The target was the GntR DNA-binding transcription regulator from Corynebacterium.

Target sequence: MKAMYLVIEPDSPVPIFQQIHDGIVEGILQGRLNHGDLLLPVRKVAVEYGVNPATVKKAYDQLQEEGLVRTEPRSGTVITQPTKPTNEQRGQLRASLRTTVARALAQGFSPEEIHKTIDDLAISVS

Starting minibinder sequence: SEELEEELEDKETEYRQIQEFIALKRIVDAGGSEGALSPAELFRFQLLRNEFKQYPGMPANPTLAQLLAFEKKLAAEVRRLQ

The two are predicted to dock like this:
């Protein structure tokens, strides 16, 4: 099992479950969590960080819906990061970007500015 | 069933957490501000506040009376699940 080294900001407006989720995603992107790595069980994370098990489960469930982990009843929760996105993940990306792009256009951002923002973000998180 | 056992454990955890939140809230109220808490206590208080603000009917900055009412609700739920 891999230590996750999550940083929790308890006074943040970001809900704790979202902070846990985002910390695991960051760990994957930065190479600290790799394909096939076994995450700590929900209850062990809850004890370690002093949070409700339901909060951790919510984060793990979201990761599973996104295809970033798979949870086996007897084996635990394993990082799944294939070399190619699945069709489901492609659909999730399209749906999420459609909403974000629509809001940004309505706010007055140009398509060119939106494109540059995405490029800058992809560079900064890699 | 295993599902009921997990539900009970989760509710028992929530019950212990609300009791901890209440204890810290009493210190804050007695001291007149969150400055009455040690750094470790302040971290814990803020985390519990963040956790519980997501429950229906829980304000972002609950009063002691609101926390005690929620504790009573959780105690009843734990008893029902036993």
């Amino acid at each position: 099992m891999k230590a996750m080294y999550l940083v929790i900001e308890p006074d943040s407006p970001v809900p704790i479950f979202q902070q846990i989720h985002d910390g695991i995603v960051e760990g994957i992107l930065q190479g600290r969590l790799n394909h096939g790595d076994l995450l700590l069980p929900v209850r062990k994370v809850a004890v370690e960080y002093g949070v409700n098990p339901a909060t951790v489960k919510k984060a793990y469930d979201q990761l599973q819906e996104e295809g970033l982990v798979r949870t086996e009843p007897r084996s635990g929760t394993v990082i799944t990061q294939p070399t190619k996105p699945t069709n489901e993940q492609r659909g999730q990306l399209r749906a999420s970007l459609r909403t974000t792009v629509a809001r940004a256009l309505a706010q007055g951002f140009s398509p060119e500015e939106i494109h540059k923002t995405i490029d800058d973000l992809a560079i900064s998180v890699s | 069933s295993e599902e009921l056992e997990e539900e009970l454990e989760d509710k028992e955890t929530e019950y212990r957490q609300i009791q901890e939140f209440i204890a810290l809230k009493r210190i804050v109220d007695a001291g007149g501000s969150e400055g009455a808490l040690s750094p470790a206590e302040l971290f814990r208080f803020q985390l519990l506040r963040n956790e519980f603000k997501q429950y229906p009917g829980m304000p972002a900055n609950p009063t002691l009376a609101q926390l005690l009412a929620f504790e009573k609700k959780l105690a009843a739920e734990v008893r029902r699940l036993q």

All structures and outcomes described here were computed from models of the binding interface, not measured.

## Design 1

E9->I + E14->K decreased predicted affinity relative to the starting design. In the binder's first helix, E9 had formed a salt bridge with target R43, while E14 only grazed target N52. The variant could not be placed reliably, but removing an acidic partner of R43 was a plausible cause.

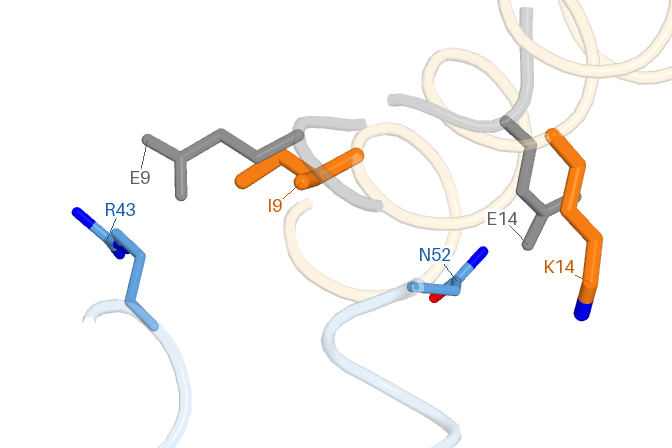
E9->I + E14->K beside target R43 and N52, with old side chains in gray, new ones in orange and target residues in blue. Each close-up shows one of several predicted models, with close polar atoms joined by dashes; the text goes by what most predictions agree on, which may be fewer bonds.

## Design 2

D10->N + R44->Y + E51->D caused a large predicted loss. In the second helix, binder R44 had hydrogen-bonded to the backbone of target G50, and binder E51 to target T55 and the N52 backbone. Binder D10 had made little contact. The shorter aspartate may have fallen short of E51's partners, although no dependable model of the complex was available to check this.

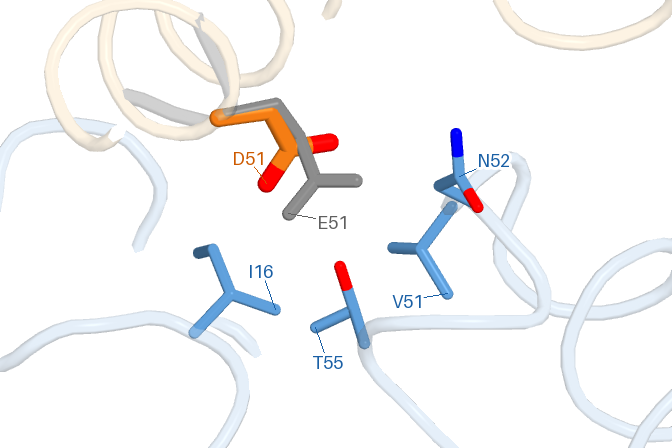
E51->D overlaid on the earlier pose, with target I16, V51, N52 and T55.

## Design 3

Predicted affinity decreased sharply with Q17->R + R44->A + E51->A. Binder Q17 had rested against target N52, and the alanines removed the polar groups that had reached target G50, N52 and T55. The binding geometry became uncertain, perhaps through loss of those hydrogen bonds. The starting sequence remained the working design.

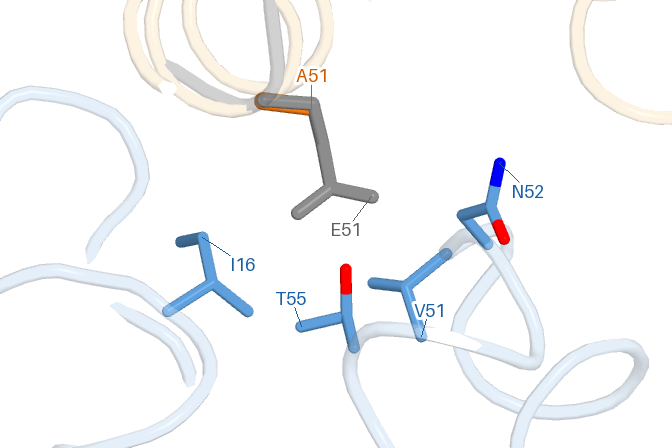
E51->A superimposed on the earlier pose, near target I16, V51, N52 and T55.

## Design 4

D10->F + Q46->K produced a large predicted gain and became the working design. Where binder D10 had only brushed the target, F10 lay against target P53, A54 and K57 and made a backbone hydrogen bond with N52. Binder K46 retained the glutamine's packing on target P10 and D11 and added a salt bridge to D11. Binder E6 and T13 also gained contacts with target K57 and N52, respectively. Both the ring's broad nonpolar surface and the new charge pair could have helped, and their contributions were not separated.

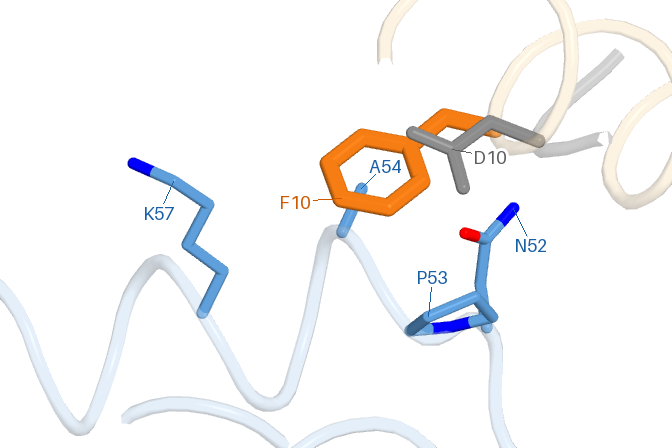
D10->F with target N52, P53, A54 and K57.

## Design 5

With T13->V + K53->R + Q54->Y, predicted affinity increased, and all three substitutions were carried forward. Binder V13, similar to threonine in shape but nonpolar, still touched target N52 and P53, while binder R53 stayed peripheral. In the loop after the second helix, binder Y54 kept contact with target P15 and added a hydrogen bond to the P13 backbone. Aromatic rings pack well against proline, so tyrosine may have contributed. Elsewhere, binder E6 gained a salt bridge with target R43, and binder E51 lost its packing on target T55 but kept the hydrogen bond.

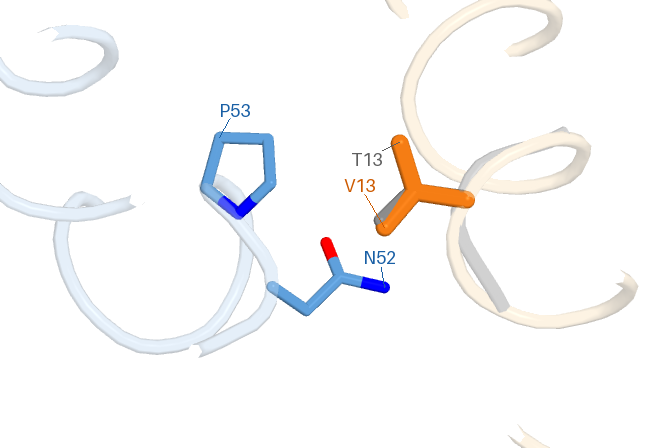
T13->V next to target N52 and P53.

## Design 6

L47->I + E71->R left predicted affinity essentially unchanged and was not adopted. Binder L47 had touched target V51, whereas I47 met target P10 and I16, apparently an even trade of nonpolar packing. Position 71, in the binder's third helix, had no stable target contact in either form. A salt bridge appeared between binder R49 and target D11 without a net benefit.

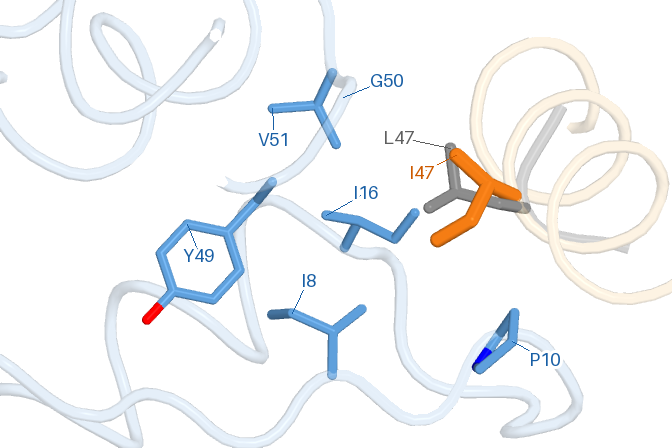
L47->I among target I8, P10, I16, Y49, G50 and V51.

## Design 7

F10->L + R44->V + E51->L led to a steep predicted loss. The binder gave up the ring covering target P53, A54 and K57, along with the side chains that hydrogen-bonded to target G50, N52 and T55. No reliable arrangement emerged, suggesting that these aliphatic residues could not collectively replace the aromatic and polar contacts.

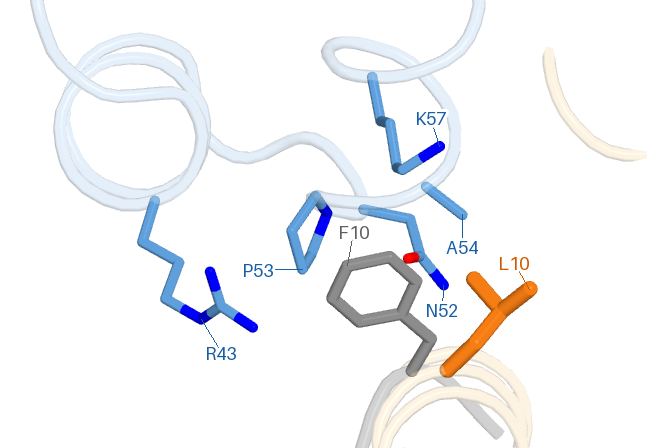
F10->L laid over the earlier pose, with target R43, N52, P53, A54 and K57.

## Design 8

F21->Y + F43->R made no appreciable difference to predicted affinity, so the working design was retained. Binder position 21 lacked a persistent contact before and after. Binder R43 lay against target P10, as the phenylalanine had, and hydrogen-bonded to the target I8 backbone; binder L47 also reached P10. Arginine's long aliphatic stem may have stood in for the ring.

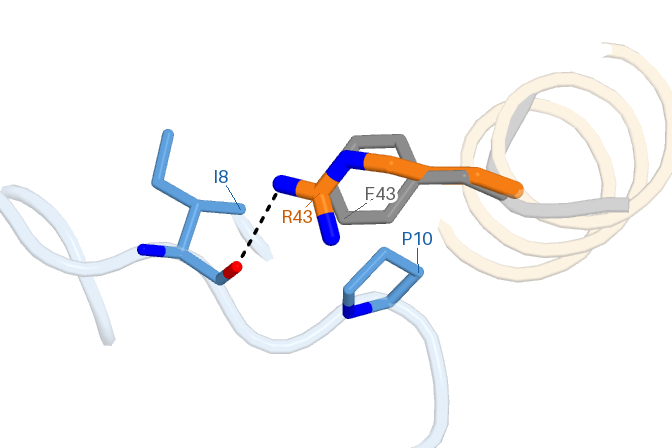
Binder F43->R beside target I8 and P10.

## Design 9

V13->M + E14->K + E51->Q greatly decreased predicted affinity. All three binder positions had bordered target N52, and the variant's own contacts could not be established. Glutamine preserves glutamate's length but lacks its charge and turns one hydrogen-bond acceptor into a donor, which may have suited target T55 and the N52 backbone poorly. The bulkier methionine or the lysine could also have been responsible.

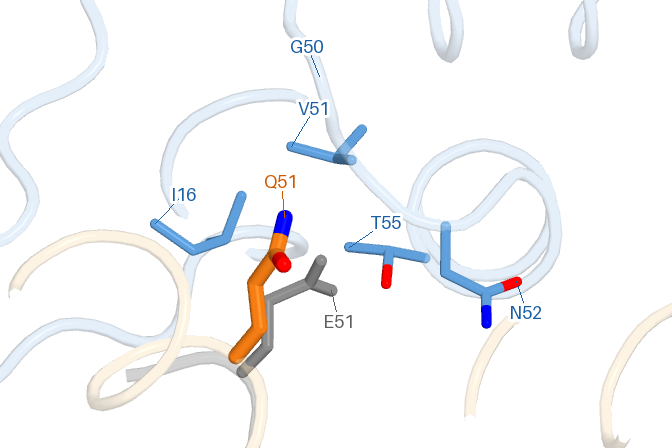
E51->Q mapped onto the earlier pose, with target I16, G50, V51, N52 and T55.

## Design 10

F10->D + K46->R + E51->M resulted in a predicted loss. Binder D10 formed a salt bridge with target R43 and still touched P53, but lost the contacts with N52, A54 and K57. Binder R46 reproduced the lysine's interactions. Binder M51 fitted against target V51, N52 and T55 without the glutamate's hydrogen bonds. New contacts from binder E14, Q17 and R44 apparently did not offset what was lost at positions 10 and 51.

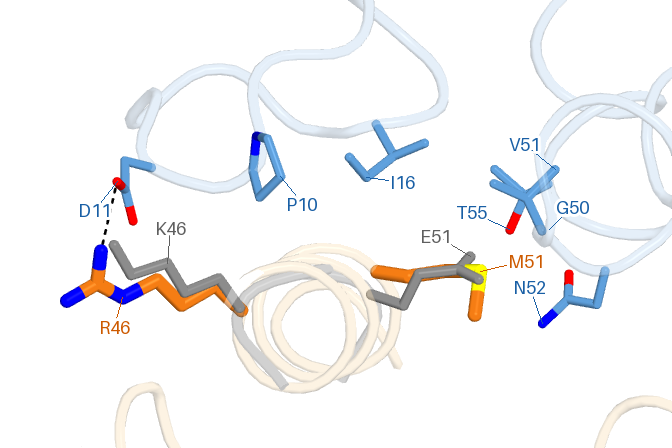
E51->M + K46->R with target P10, D11, I16, G50, V51, N52 and T55.

## Design 11

After E9->K + E14->I + Q17->E, predicted affinity decreased markedly. Binder E9 had paired with target R43, while binder Q17 and, more faintly, E14 had touched target N52. Repulsion between the new lysine and R43 would fit the loss in design 1, which also removed this acid, but neither complex was modelled with confidence.

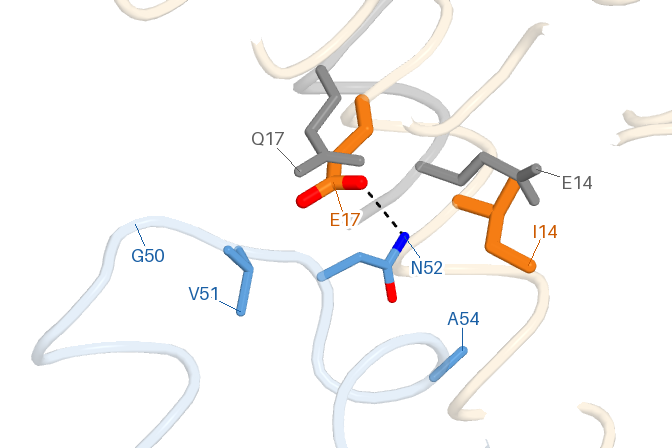
Q17->E + E14->I near target G50, V51, N52 and A54.

## Design 12

E14->R + Y54->F held predicted affinity about level, and neither substitution was kept. Binder R14 made fuller contact with target N52. Binder F54 stayed on target P15 but, lacking a hydroxyl, lost the hydrogen bond to P13. That bond was either dispensable or balanced by gains, which included binder R49 pairing with target D11 and binder E51 packing against target T55.

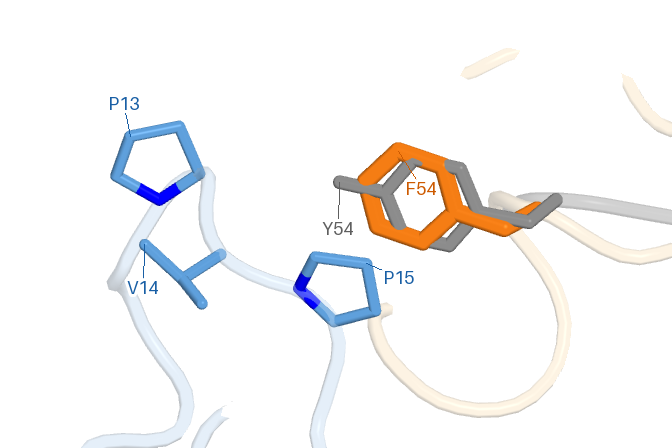
Y54->F alongside target P13, V14 and P15.

## Design 13

E2->D + L47->I + Q66->D gave neither a clear predicted gain nor a loss, leaving the working design in place. Binder positions 2 and 66 made no lasting contact with the target. As in design 6, binder I47 exchanged target V51 for P10 and I16, and binder R49 paired with target D11.

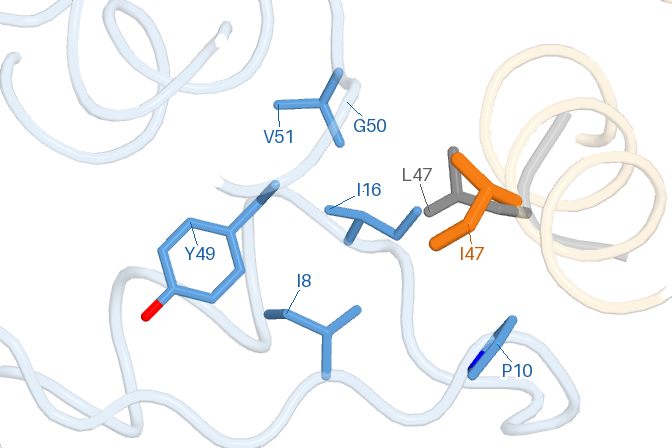
L47->I with target I8, P10, I16, Y49, G50 and V51.

## Design 14

E6->R + Q17->S decreased predicted affinity. Binder E6 had formed a salt bridge with target R43, whereas R6 found no steady partner, and binder F10 lost its backbone hydrogen bond with target N52. Binder S17 replaced the glutamine's packing on N52 with a hydrogen bond, and binder L47 and E51 gained packing. The broken charge pair was the likelier cause, although it was not tested alone.

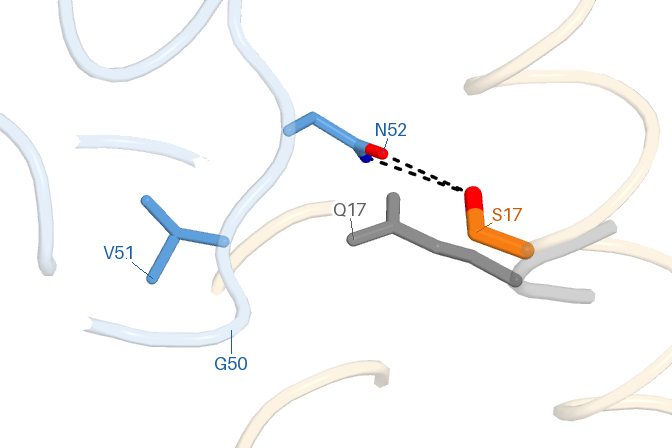
Q17->S beside target G50, V51 and N52.

## Design 15

With L47->I + M58->I, predicted affinity stayed about the same, as did the working design. Binder loop position 58 had no consistent target contact with either residue. Binder I47 again moved from target V51 to P10 and I16, accompanied by the salt bridge from binder R49 to target D11. This nonpolar patch appeared to accept either isomer.

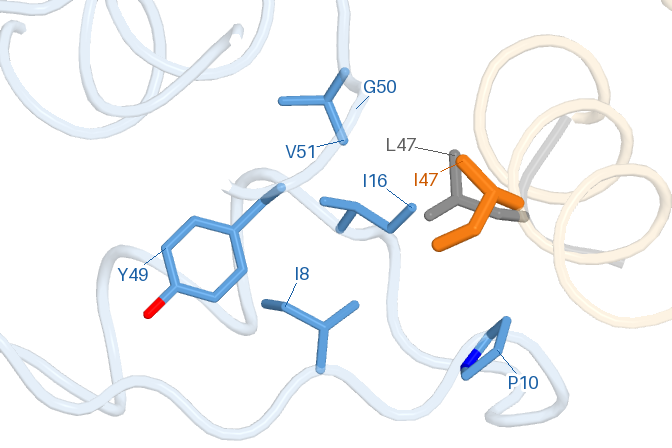
L47->I shown against target I8, P10, I16, Y49, G50 and V51.

## Design 16

F10->D + F43->R + N50->Q brought a large predicted loss. Binder N50 had hydrogen-bonded to the target backbone at P10, S12, V14 and I16, and glutamine's extra methylene may have pushed the amide out of register. The binder's F10 ring was also removed, while F43->R had been tolerated in design 8. The variant's placement was too uncertain to show which contacts survived.

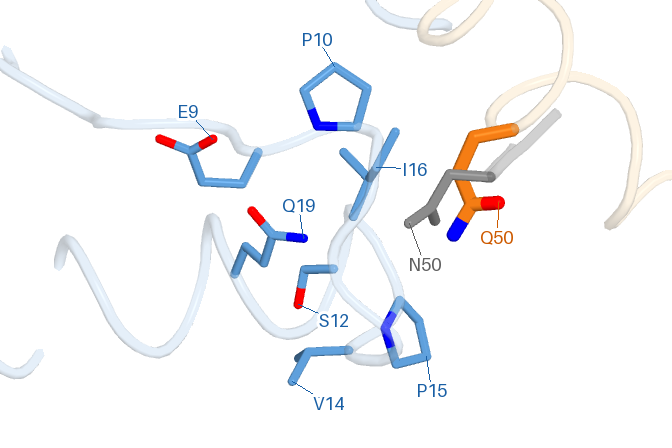
N50->Q with target E9, P10, S12, V14, P15, I16 and Q19.

## Design 17

E6->K + L47->D + N50->Y sharply decreased predicted affinity. No trustworthy binding mode was found, and each substitution had a possible cost. Lysine put a like charge near target R43, aspartate brought a charge to nonpolar target V51, and tyrosine was probably too large to reproduce the asparagine's backbone hydrogen bonds.

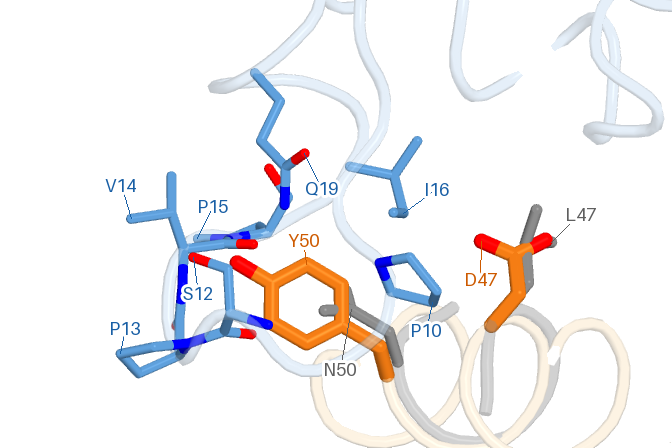
N50->Y + L47->D overlaid on the earlier pose, with target P10, S12, P13, V14, P15, I16 and Q19.

## Design 18

For E6->L + K46->L + N50->M, the predicted loss was large. The leucines removed salt bridges to target R43 and D11, although binder L46 still touched target P10. Binder M50 rested on target P15 and I16 without the asparagine's hydrogen bonds, and binder F10 lost its bond to target N52. Added packing, including some from binder R44 and E51, seemed a poor replacement for these polar interactions.

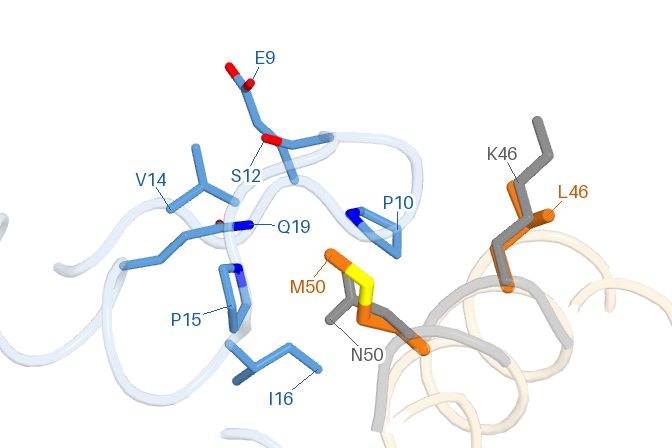
N50->M + K46->L near target E9, P10, S12, V14, P15, I16 and Q19.

## Final design

Design 5 was the best overall, carrying D10->F + T13->V + Q46->K + K53->R + Q54->Y. Its interface was modelled with confidence and showed a large predicted gain over the start.

Final sequence: SEELEEELEFKEVEYRQIQEFIALKRIVDAGGSEGALSPAELFRFKLLRNEFRYYPGMPANPTLAQLLAFEKKLAAEVRRLQ

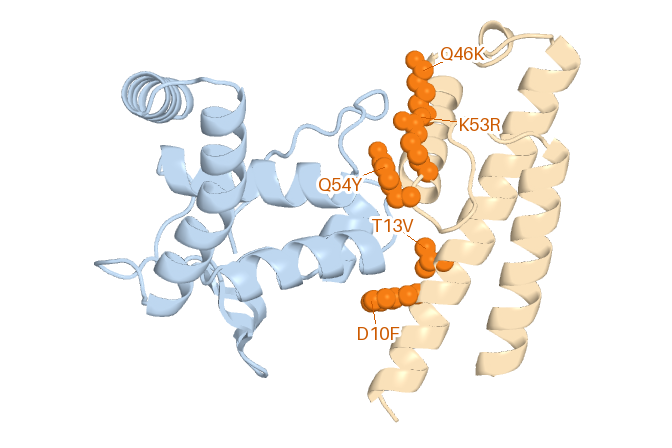
The final complex, with the target in pale blue, the binder in pale orange and side chains differing from the start as orange spheres.

## What the target favored

Because substitutions were always combined, preferences at single positions remained inferences. On the binder's first helix, the predictions favored acids at positions 6 and 9 facing target R43, an aromatic ring at 10 over target P53, A54 and K57, and a compact valine at 13 and glutamine at 17 beside target N52.

On the second helix, they favored a positive charge at 46 for target D11, asparagine at 50 for the exposed target backbone between P10 and I16, and glutamate at 51 for target N52 and T55. Binder R44 bonded to target G50, but was only ever replaced together with E51. There was more latitude at binder positions 43 (phenylalanine or arginine), 47 (leucine or isoleucine) and, in the following loop, 54 (tyrosine or phenylalanine).

The predictions argued against removing or reversing the acids near target R43, giving up the ring at binder position 10, or trading salt bridges and hydrogen bonds for nonpolar packing. Every design that replaced binder N50 or E51, even with a close chemical relative, had lower predicted affinity.